The target is leukocyte-associated immunoglobulin-like receptor 1 isoform X3 from Hylobatidae, or possibly one domain of it.

Target sequence: MSPHPTALLGLVLCLAQTINTREGALPRPSILAEPGTVIPLGSHVTFVCRGPAGVQTFRLETESRSKYSDTNNVSQASPSESEARFHVDSVSEDSAGRYFCLYLKSSRWSGHSDFLELQVKGTVPGTEASGFDAP

Starting minibinder sequence: GGDDEYFLEVTFPVRLKEDVENAPEALARFLKRAARRLVERRQPGLPAEFLAKVKPDEKAGGRVYNVRVTVQSERPFAFSAADLAAELLRALQ

Backbone model:
Amino acid sequence: MSPHPTALLGLVLCLAQTINTREGALPRPSILAEPGTVIPLGSHVTFVCRGPAGVQTFRLETESRSKYSDTNNVSQASPSESEARFHVDSVSEDSAGRYFCLYLKSSRWSGHSDFLELQVKGTVPGTEASGFDAP
Amino acid sequence: GGDDEYFLEVTFPVRLKEDVENAPEALARFLKRAARRLVERRQPGLPAEFLAKVKPDEKAGGRVYNVRVTVQSERPFAFSAADLAAELLRALQ
């Protein structure tokens, strides 16, 4: 019986002098919604993501990970805190659902925030499936 | 909660002795398995994710791949990235 191909992964290495290691921690971001988490159909909502200083990019994403939005328009809320805002001018039934943030800092993505559930009030006849519907 | 995301990362080149079908995928699976064995041995029960990115080295002769292995967890590691590097290298011997 022939040896399996994986036994042939014997390697040459420029081992010790070319190995780079990194380790550390990235704090989890936070998420909130303004003016709140229950929004009338057709009204506006702003998601606010916060993380440590020096964030390059924030990402707002749905729980299903079917839709996401990135922004580099990051403000320094304080010397130790970055913030980004994601505006939804007119919520639809597709806007309802659970959202989270994460951020990119030093070429590494953070873990994600707690989930925030957006509820949309005031349904219209013929309502379709929910989801993130960005302009 | 507000728990941090902890990570260990090891980056190194690998030269294969022969052509391997779908080498980047095979290397990634192999290295992730080795990283998982280390976690299971040193810190049983640690919730961890294992990622490996493998790309051919465009400037080197054939069969050289640049590898980045990352282990991430919501809990602190009881061992270092150097320990991870040693395990990966041992597994490739």
């Amino acid at each position: 019986m022939s040896p399996h191909p994986t036994a042939l992964l014997g390697l040459v290495l420029c081992l010790a002098q070319t190995i780079n290691t990194r380790e550390g921690a990235l704090p989890r971001p936070s998420i909130l919604a303004e003016p709140g988490t229950v929004i009338p159909l057709g009204s506006h909502v702003t998601f606010v993501c916060r993380g440590p200083a020096g964030v390059q990019t924030f990402r707002l994403e749905t729980e299903s990970r079917s839709k996401y939005s990135d922004t580099n328009n990051v403000s320094q809320a304080s010397p130790s805190e970055s913030e980004a805002r994601f505006h939804v001018d007119s919520v639809s039934e597709d806007s309802a659902g659970r959202y989270f943030c994460l951020y990119l800092k030093s070429s590494r993505w953070s873990g994600h925030s707690d989930f925030l559930e957006l509820q949309v009030k005031g349904t219209v006849p013929g309502t379709e499936a929910s989801g993130f519907d960005a302009p | 909660g507000g728990d941090d995301e902890y990570f260990l990362e090891v980056t190194f080149p690998v030269r294969l002795k022969e052509d391997v079908e779908n080498a980047p995928e095979a290397l990634a699976r192999f290295l992730k398995r080795a990283a998982r064995r280390l976690v299971e041995r040193r810190q049983p029960g640690l919730p961890a994710e294992f990622l490996a990115k493998v790309k051919p080295d465009e400037k080197a002769g054939g069969r050289v791949y640049n590898v980045r292995v990352t282990v991430q967890s919501e809990r602190p590691f009881a061992f270092s990235a150097a320990d991870l590097a040693a395990e990966l290298l041992r597994a490739l011997q």

All complexes described here are computed models, and the binding outcomes drawn from them are predictions rather than measurements.

## Variant 1

With Leu8 to His and Ala81 to Asn, the binder is expected to bind less tightly. Originally, Leu8 in its first strand and Ala81 in its second helix both rest against target Glu23, and Ala81 also meets target Thr21. The polar replacements yield no reliable complex, and the starting design remains the parent sequence.

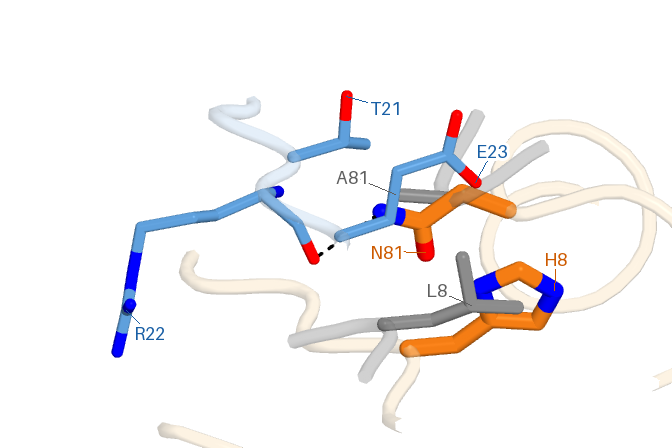
Leu8 to His and Ala81 to Asn near target Thr21, Arg22 and Glu23, with old side chains gray, new ones orange and target residues blue. These views use one predicted model apiece and draw its polar contacts as dashes; the text counts only contacts that most of the models share.

## Variant 2

With Phe12 to Leu and Val20 to Phe, the binder's predicted hold is essentially unchanged. Leucine preserves the strand's hydrophobic contact with target Ile19, while the new loop phenylalanine only grazes target Leu8. Neither is retained.

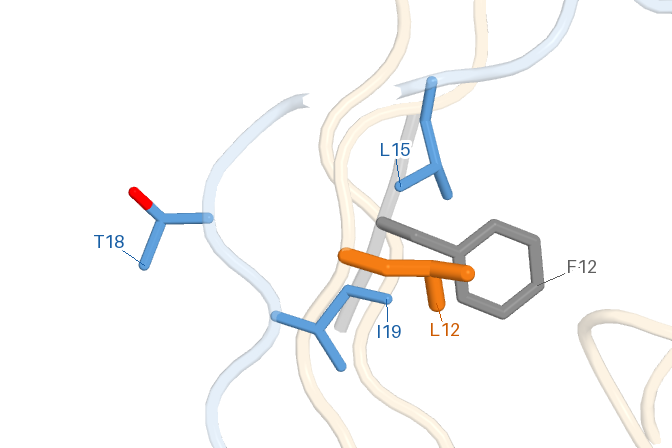
Phe12 to Leu beside target Leu15, Thr18 and Ile19.

## Variant 3

The modelled interaction suffers with Asp4 to Ile and Phe7 to Asp, and both are discarded. In the parent's first strand, Asp4 lies against target Ala25 to Pro27, and Phe7 covers Arg22 to Ala25. The variant cannot be placed reliably, perhaps because a small, charged aspartate poorly replaces a broad aromatic surface.

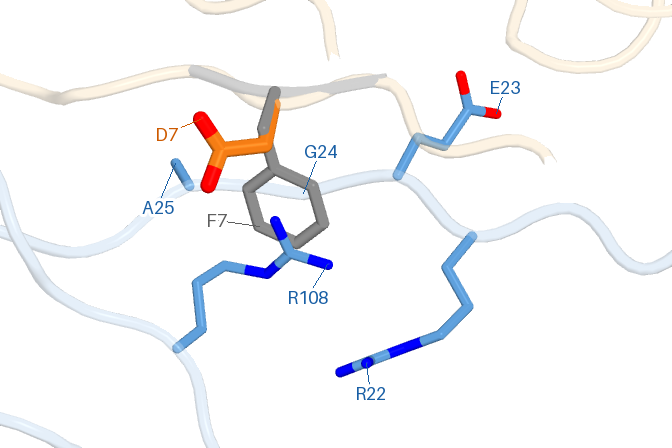
Phe7 to Asp, overlaid on the parent pose near target Arg22 to Ala25 and Arg108.

## Variant 4

Following Glu18 to Ala and Arg33 to Glu, the binder is predicted to bind about as strongly as before. Neither original residue steadily contacts the target, and the loop alanine only brushes target Leu11. New backbone hydrogen bonds to target Leu11 and Leu13 bring no evident gain, and the parent stands.

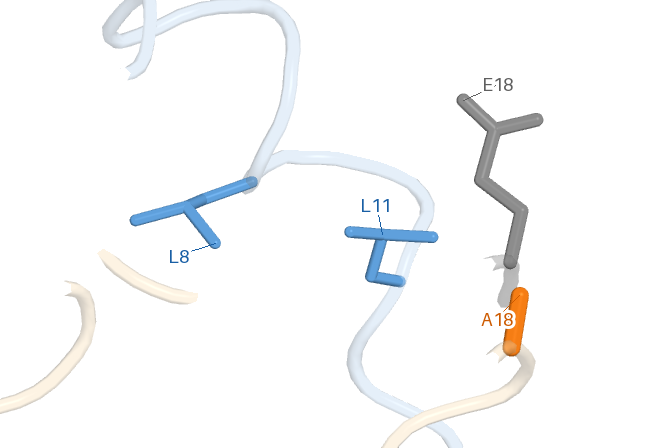
Glu18 to Ala near target Leu8 and Leu11.

## Variant 5

For Gly2 to Asn and Leu16 to Val, predicted binding is flat. Binder position 2 gives up a marginal contact with target Arg28, and valine meets target Leu11 as leucine did, so the smaller hydrophobic residue appears sufficient. The parent is kept.

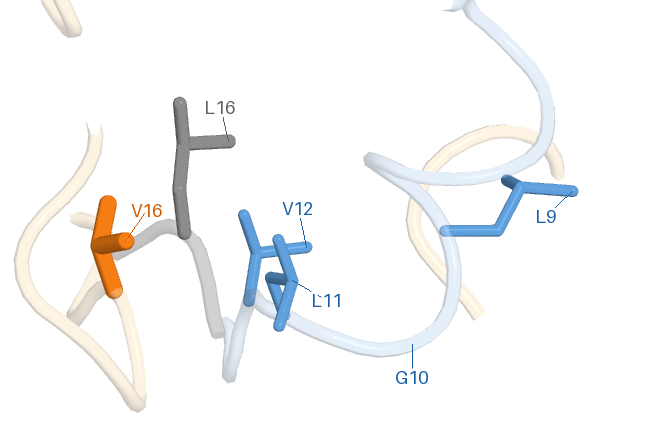
Leu16 to Val beside target Leu9 to Val12.

## Variant 6

With Lys17 to Ala and Leu92 to Tyr, the binder is expected to bind about as tightly. Its loop exchanges packing against target Gly10 for glancing contacts with Leu8 and Leu11. On the second helix, tyrosine takes over leucine's contact with target Leu11. Neither is adopted.

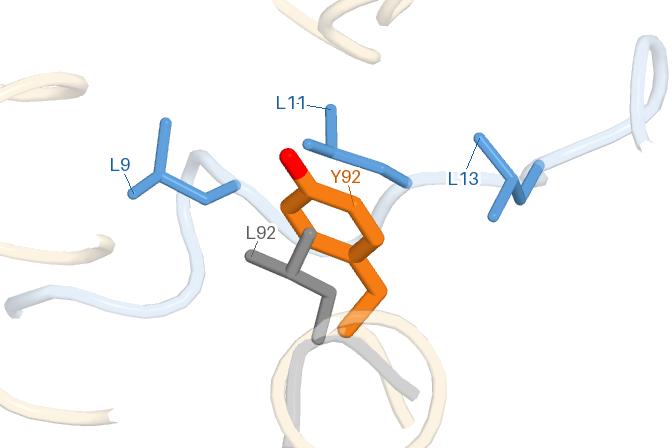
Leu92 to Tyr near target Leu9, Leu11 and Leu13.

## Variant 7

With Arg41 to Lys and Gly61 to Pro, the predicted hold stays much the same. These helix and loop positions have no steady target contact before or after substitution, which probably explains the indifference. The parent stays.

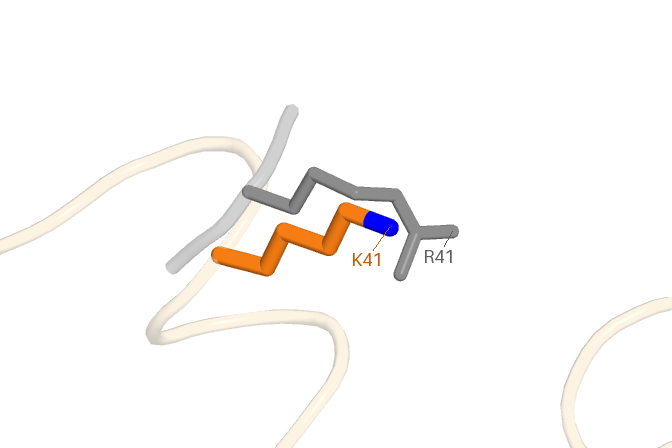
Arg41 to Lys, with no target residue close enough to draw.

## Variant 8

The modelled interaction benefits greatly from Phe12 to Ile and Lys53 to Met. The pose shifts, and Ile12 reaches target Cys14 as well as Ile19. In the binder's second strand, Lys53 had no steady partner, whereas Met53 packs against target Glu63 and Phe100. A flexible, uncharged side chain plausibly suits that aromatic surface, although the two effects are not separated. This variant becomes the parent sequence.

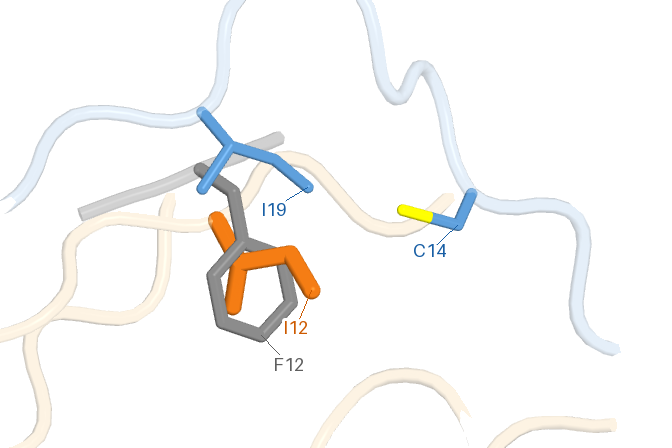
Phe12 to Ile beside target Cys14 and Ile19, with the old binder overlaid on the new pose.

## Variant 9

Following Tyr6 to Phe and Ile12 to Val, predicted binding is about as strong as before, and the parent is retained. Phe6 still meets target Ala25 without the hydroxyl. Val12 keeps target Ile19 but loses Cys14, suggesting that the Cys14 contact was not central to the preceding gain.

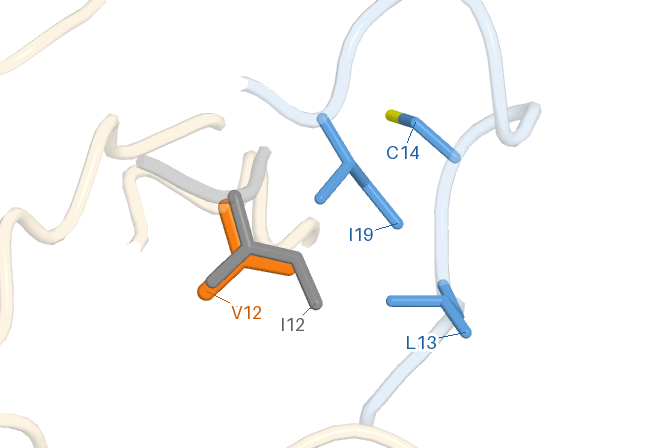
Ile12 to Val near target Leu13, Cys14 and Ile19.

## Variant 10

For Leu8 to Asn and Arg68 to Tyr, predicted binding is sharply down, and the pair is dropped. No reliable complex emerges. The substitutions remove both the leucine lying against target Glu23 and the third-strand positive charge that pairs with target Glu61; either could matter.

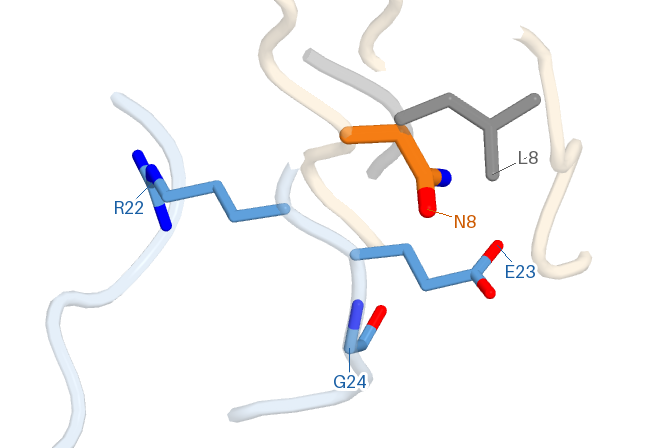
Leu8 to Asn, overlaid on the parent pose near target Arg22, Glu23 and Gly24.

## Variant 11

With Glu5 to Val and Glu18 to Ala, the binder is expected to bind more tightly. Val5 forfeits a salt bridge to target Arg28 but still packs against it and keeps the backbone hydrogen bond to target Leu26. Binder Asp3 gains a backbone bond to Arg28, while Ala18 merely skims target Leu11. Valine's preference for strands may steady this segment. Ala18 accompanied no gain earlier, but in a different background, so credit remains uncertain. Both enter the parent sequence.

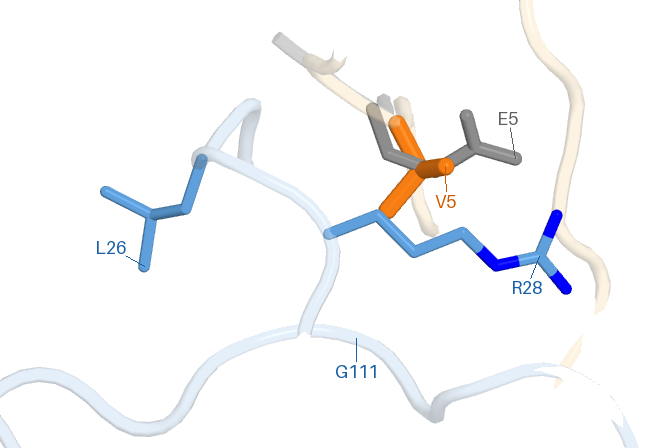
Glu5 to Val beside target Leu26, Arg28 and Gly111.

## Variant 12

With Leu16 to Phe and Arg33 to Phe, the predicted hold is little changed. Phe16 sits more fully against target Leu11 and Val12 than leucine did, while Phe33 loses a faint contact with target Pro5. Losses elsewhere may offset the added packing, and neither is kept.

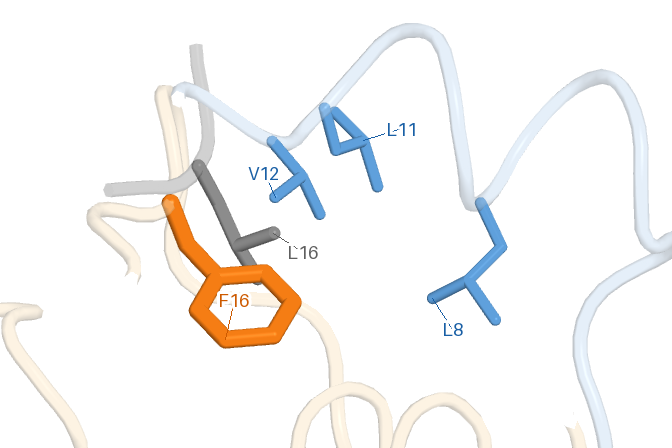
Leu16 to Phe near target Leu8, Leu11 and Val12.

## Variant 13

The modelled interaction suffers severely with Asp4 to Trp and Leu92 to Met, leaving the parent in place. Trp4 adds target Ala25 to the contacts with Leu26 and Pro27, but Met92 loses leucine's contact with target Val12. Binder Phe7 also leaves target Ser110 and Gly111, so the disturbance seems to spread beyond the substituted sites.

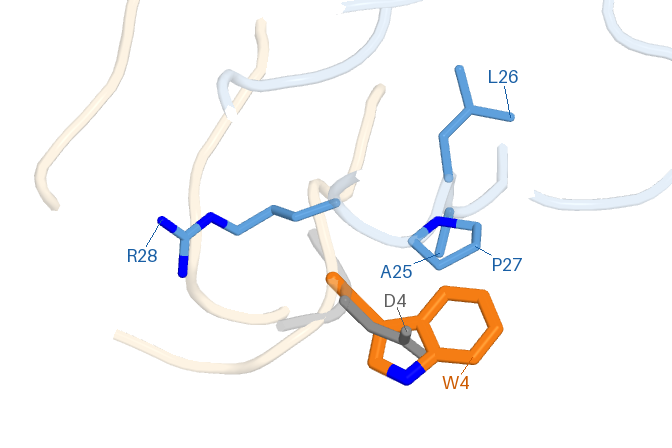
Asp4 to Trp beside target Ala25 to Arg28.

## Variant 14

Following Asp4 to Ala and Pro13 to Gln, the binder is predicted to bind far more weakly. Ala4 only skims target Leu26 and Pro27, where aspartate packed. Gln13 bonds to target Gln17 in place of proline's backbone pairing with Leu15, and binder Arg15 loses its bond to target Leu13. The strand alignment appears disturbed, and both are discarded.

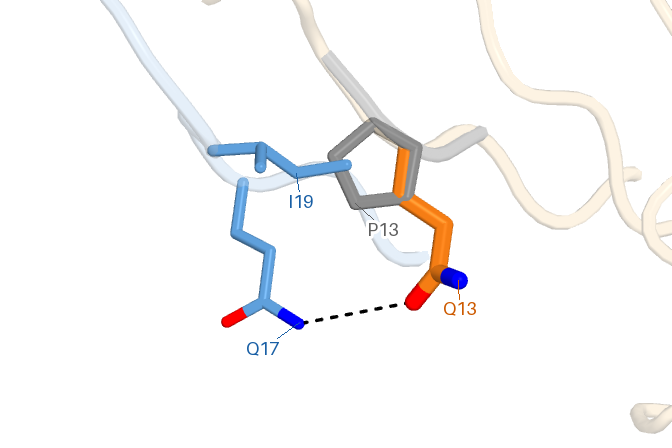
Pro13 to Gln near target Gln17 and Ile19, with the old binder overlaid on the new pose.

## Variant 15

For Leu8 to Asn and Leu51 to Tyr, predicted binding is steeply down, with no dependable pose, so the parent stands. Binder Leu51, in the second strand, normally fits against target Glu63, Phe100 and Phe115, where tyrosine may be too bulky. However, the loss of Leu8 beside target Glu23 could suffice, since every polar replacement there accompanies an unresolved complex.

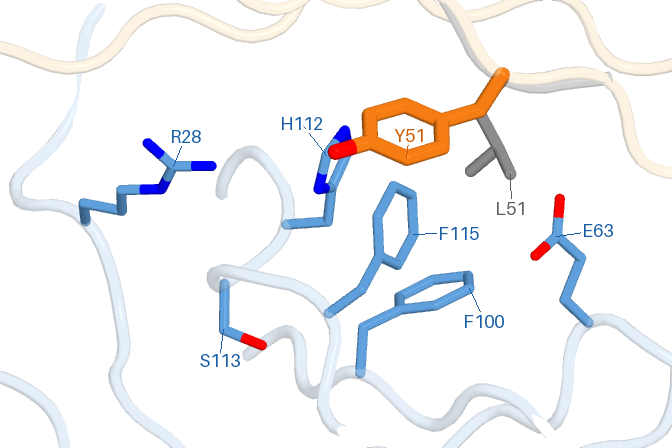
Leu51 to Tyr, overlaid on the parent pose near target Glu63, Phe100, His112 and Phe115.

## Variant 16

With Val14 to Ile and Arg68 to His, the binder is expected to bind much less tightly. Ile14 preserves the contact with target Val12, but the shorter, largely neutral His68 loses the salt bridge to target Glu61. That loss is the likelier cause, consistent with variant 10, though never tested alone. Neither is carried forward.

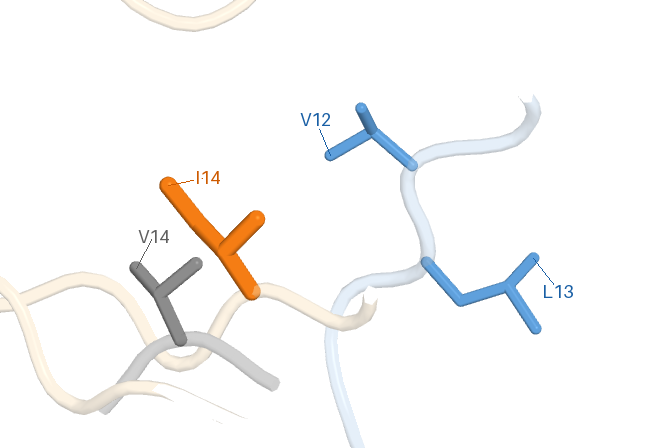
Val14 to Ile beside target Val12 and Leu13.

## Variant 17

With Glu9 to Met and Leu16 to Lys, the predicted hold loosens, and the parent is kept. Met9 retains packing and backbone pairing with target Arg22 but cannot form glutamate's salt bridge. Lys16, like leucine, makes only light contact, yet brings a charge near hydrophobic target Leu11. Either may contribute.

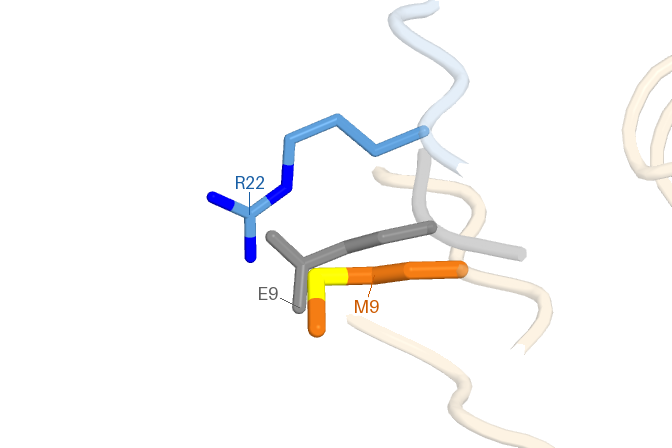
Glu9 to Met beside target Arg22.

## What the target wants from a binder

The best design is variant 11, which carries Glu5 to Val, Phe12 to Ile, Glu18 to Ala and Lys53 to Met. Its modelled interface is confident, and it is predicted to bind far better than the starting design.

Final sequence: GGDDVYFLEVTIPVRLKADVENAPEALARFLKRAARRLVERRQPGLPAEFLAMVKPDEKAGGRVYNVRVTVQSERPFAFSAADLAAELLRALQ

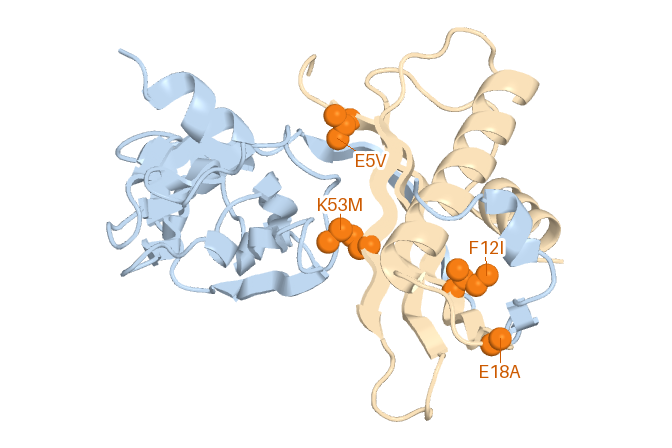
The final complex, with the target pale blue, the binder pale orange and side chains that differ from the start as orange spheres.

The predictions favor a long binder strand paired, backbone to backbone, with the target between Leu11 and Arg28. Along it, they favor Asp4 beside target Pro27, Val5 against Arg28, aromatic Phe7 across Arg22 to Leu26, Leu8 against Glu23 and Pro13 at Leu15. Binder position 12 accepts several hydrophobic residues against target Ile19, and position 16 tolerates valine through phenylalanine.

Beyond that strand, the models favor hydrophobic Leu51 and Met53 against target Phe100, and a leucine or similar nonpolar surface at position 92. They also favor complementary charges, with binder Glu9 facing target Arg22 and binder Arg68 facing target Glu61.

Because substitutions come in pairs, these assignments remain inferences. The changes to avoid, on this evidence, are polar residues at binder positions 7 and 8, replacement of Asp4 or Pro13, and removal of either of those salt bridges. Added contacts alone do not reliably improve predicted binding.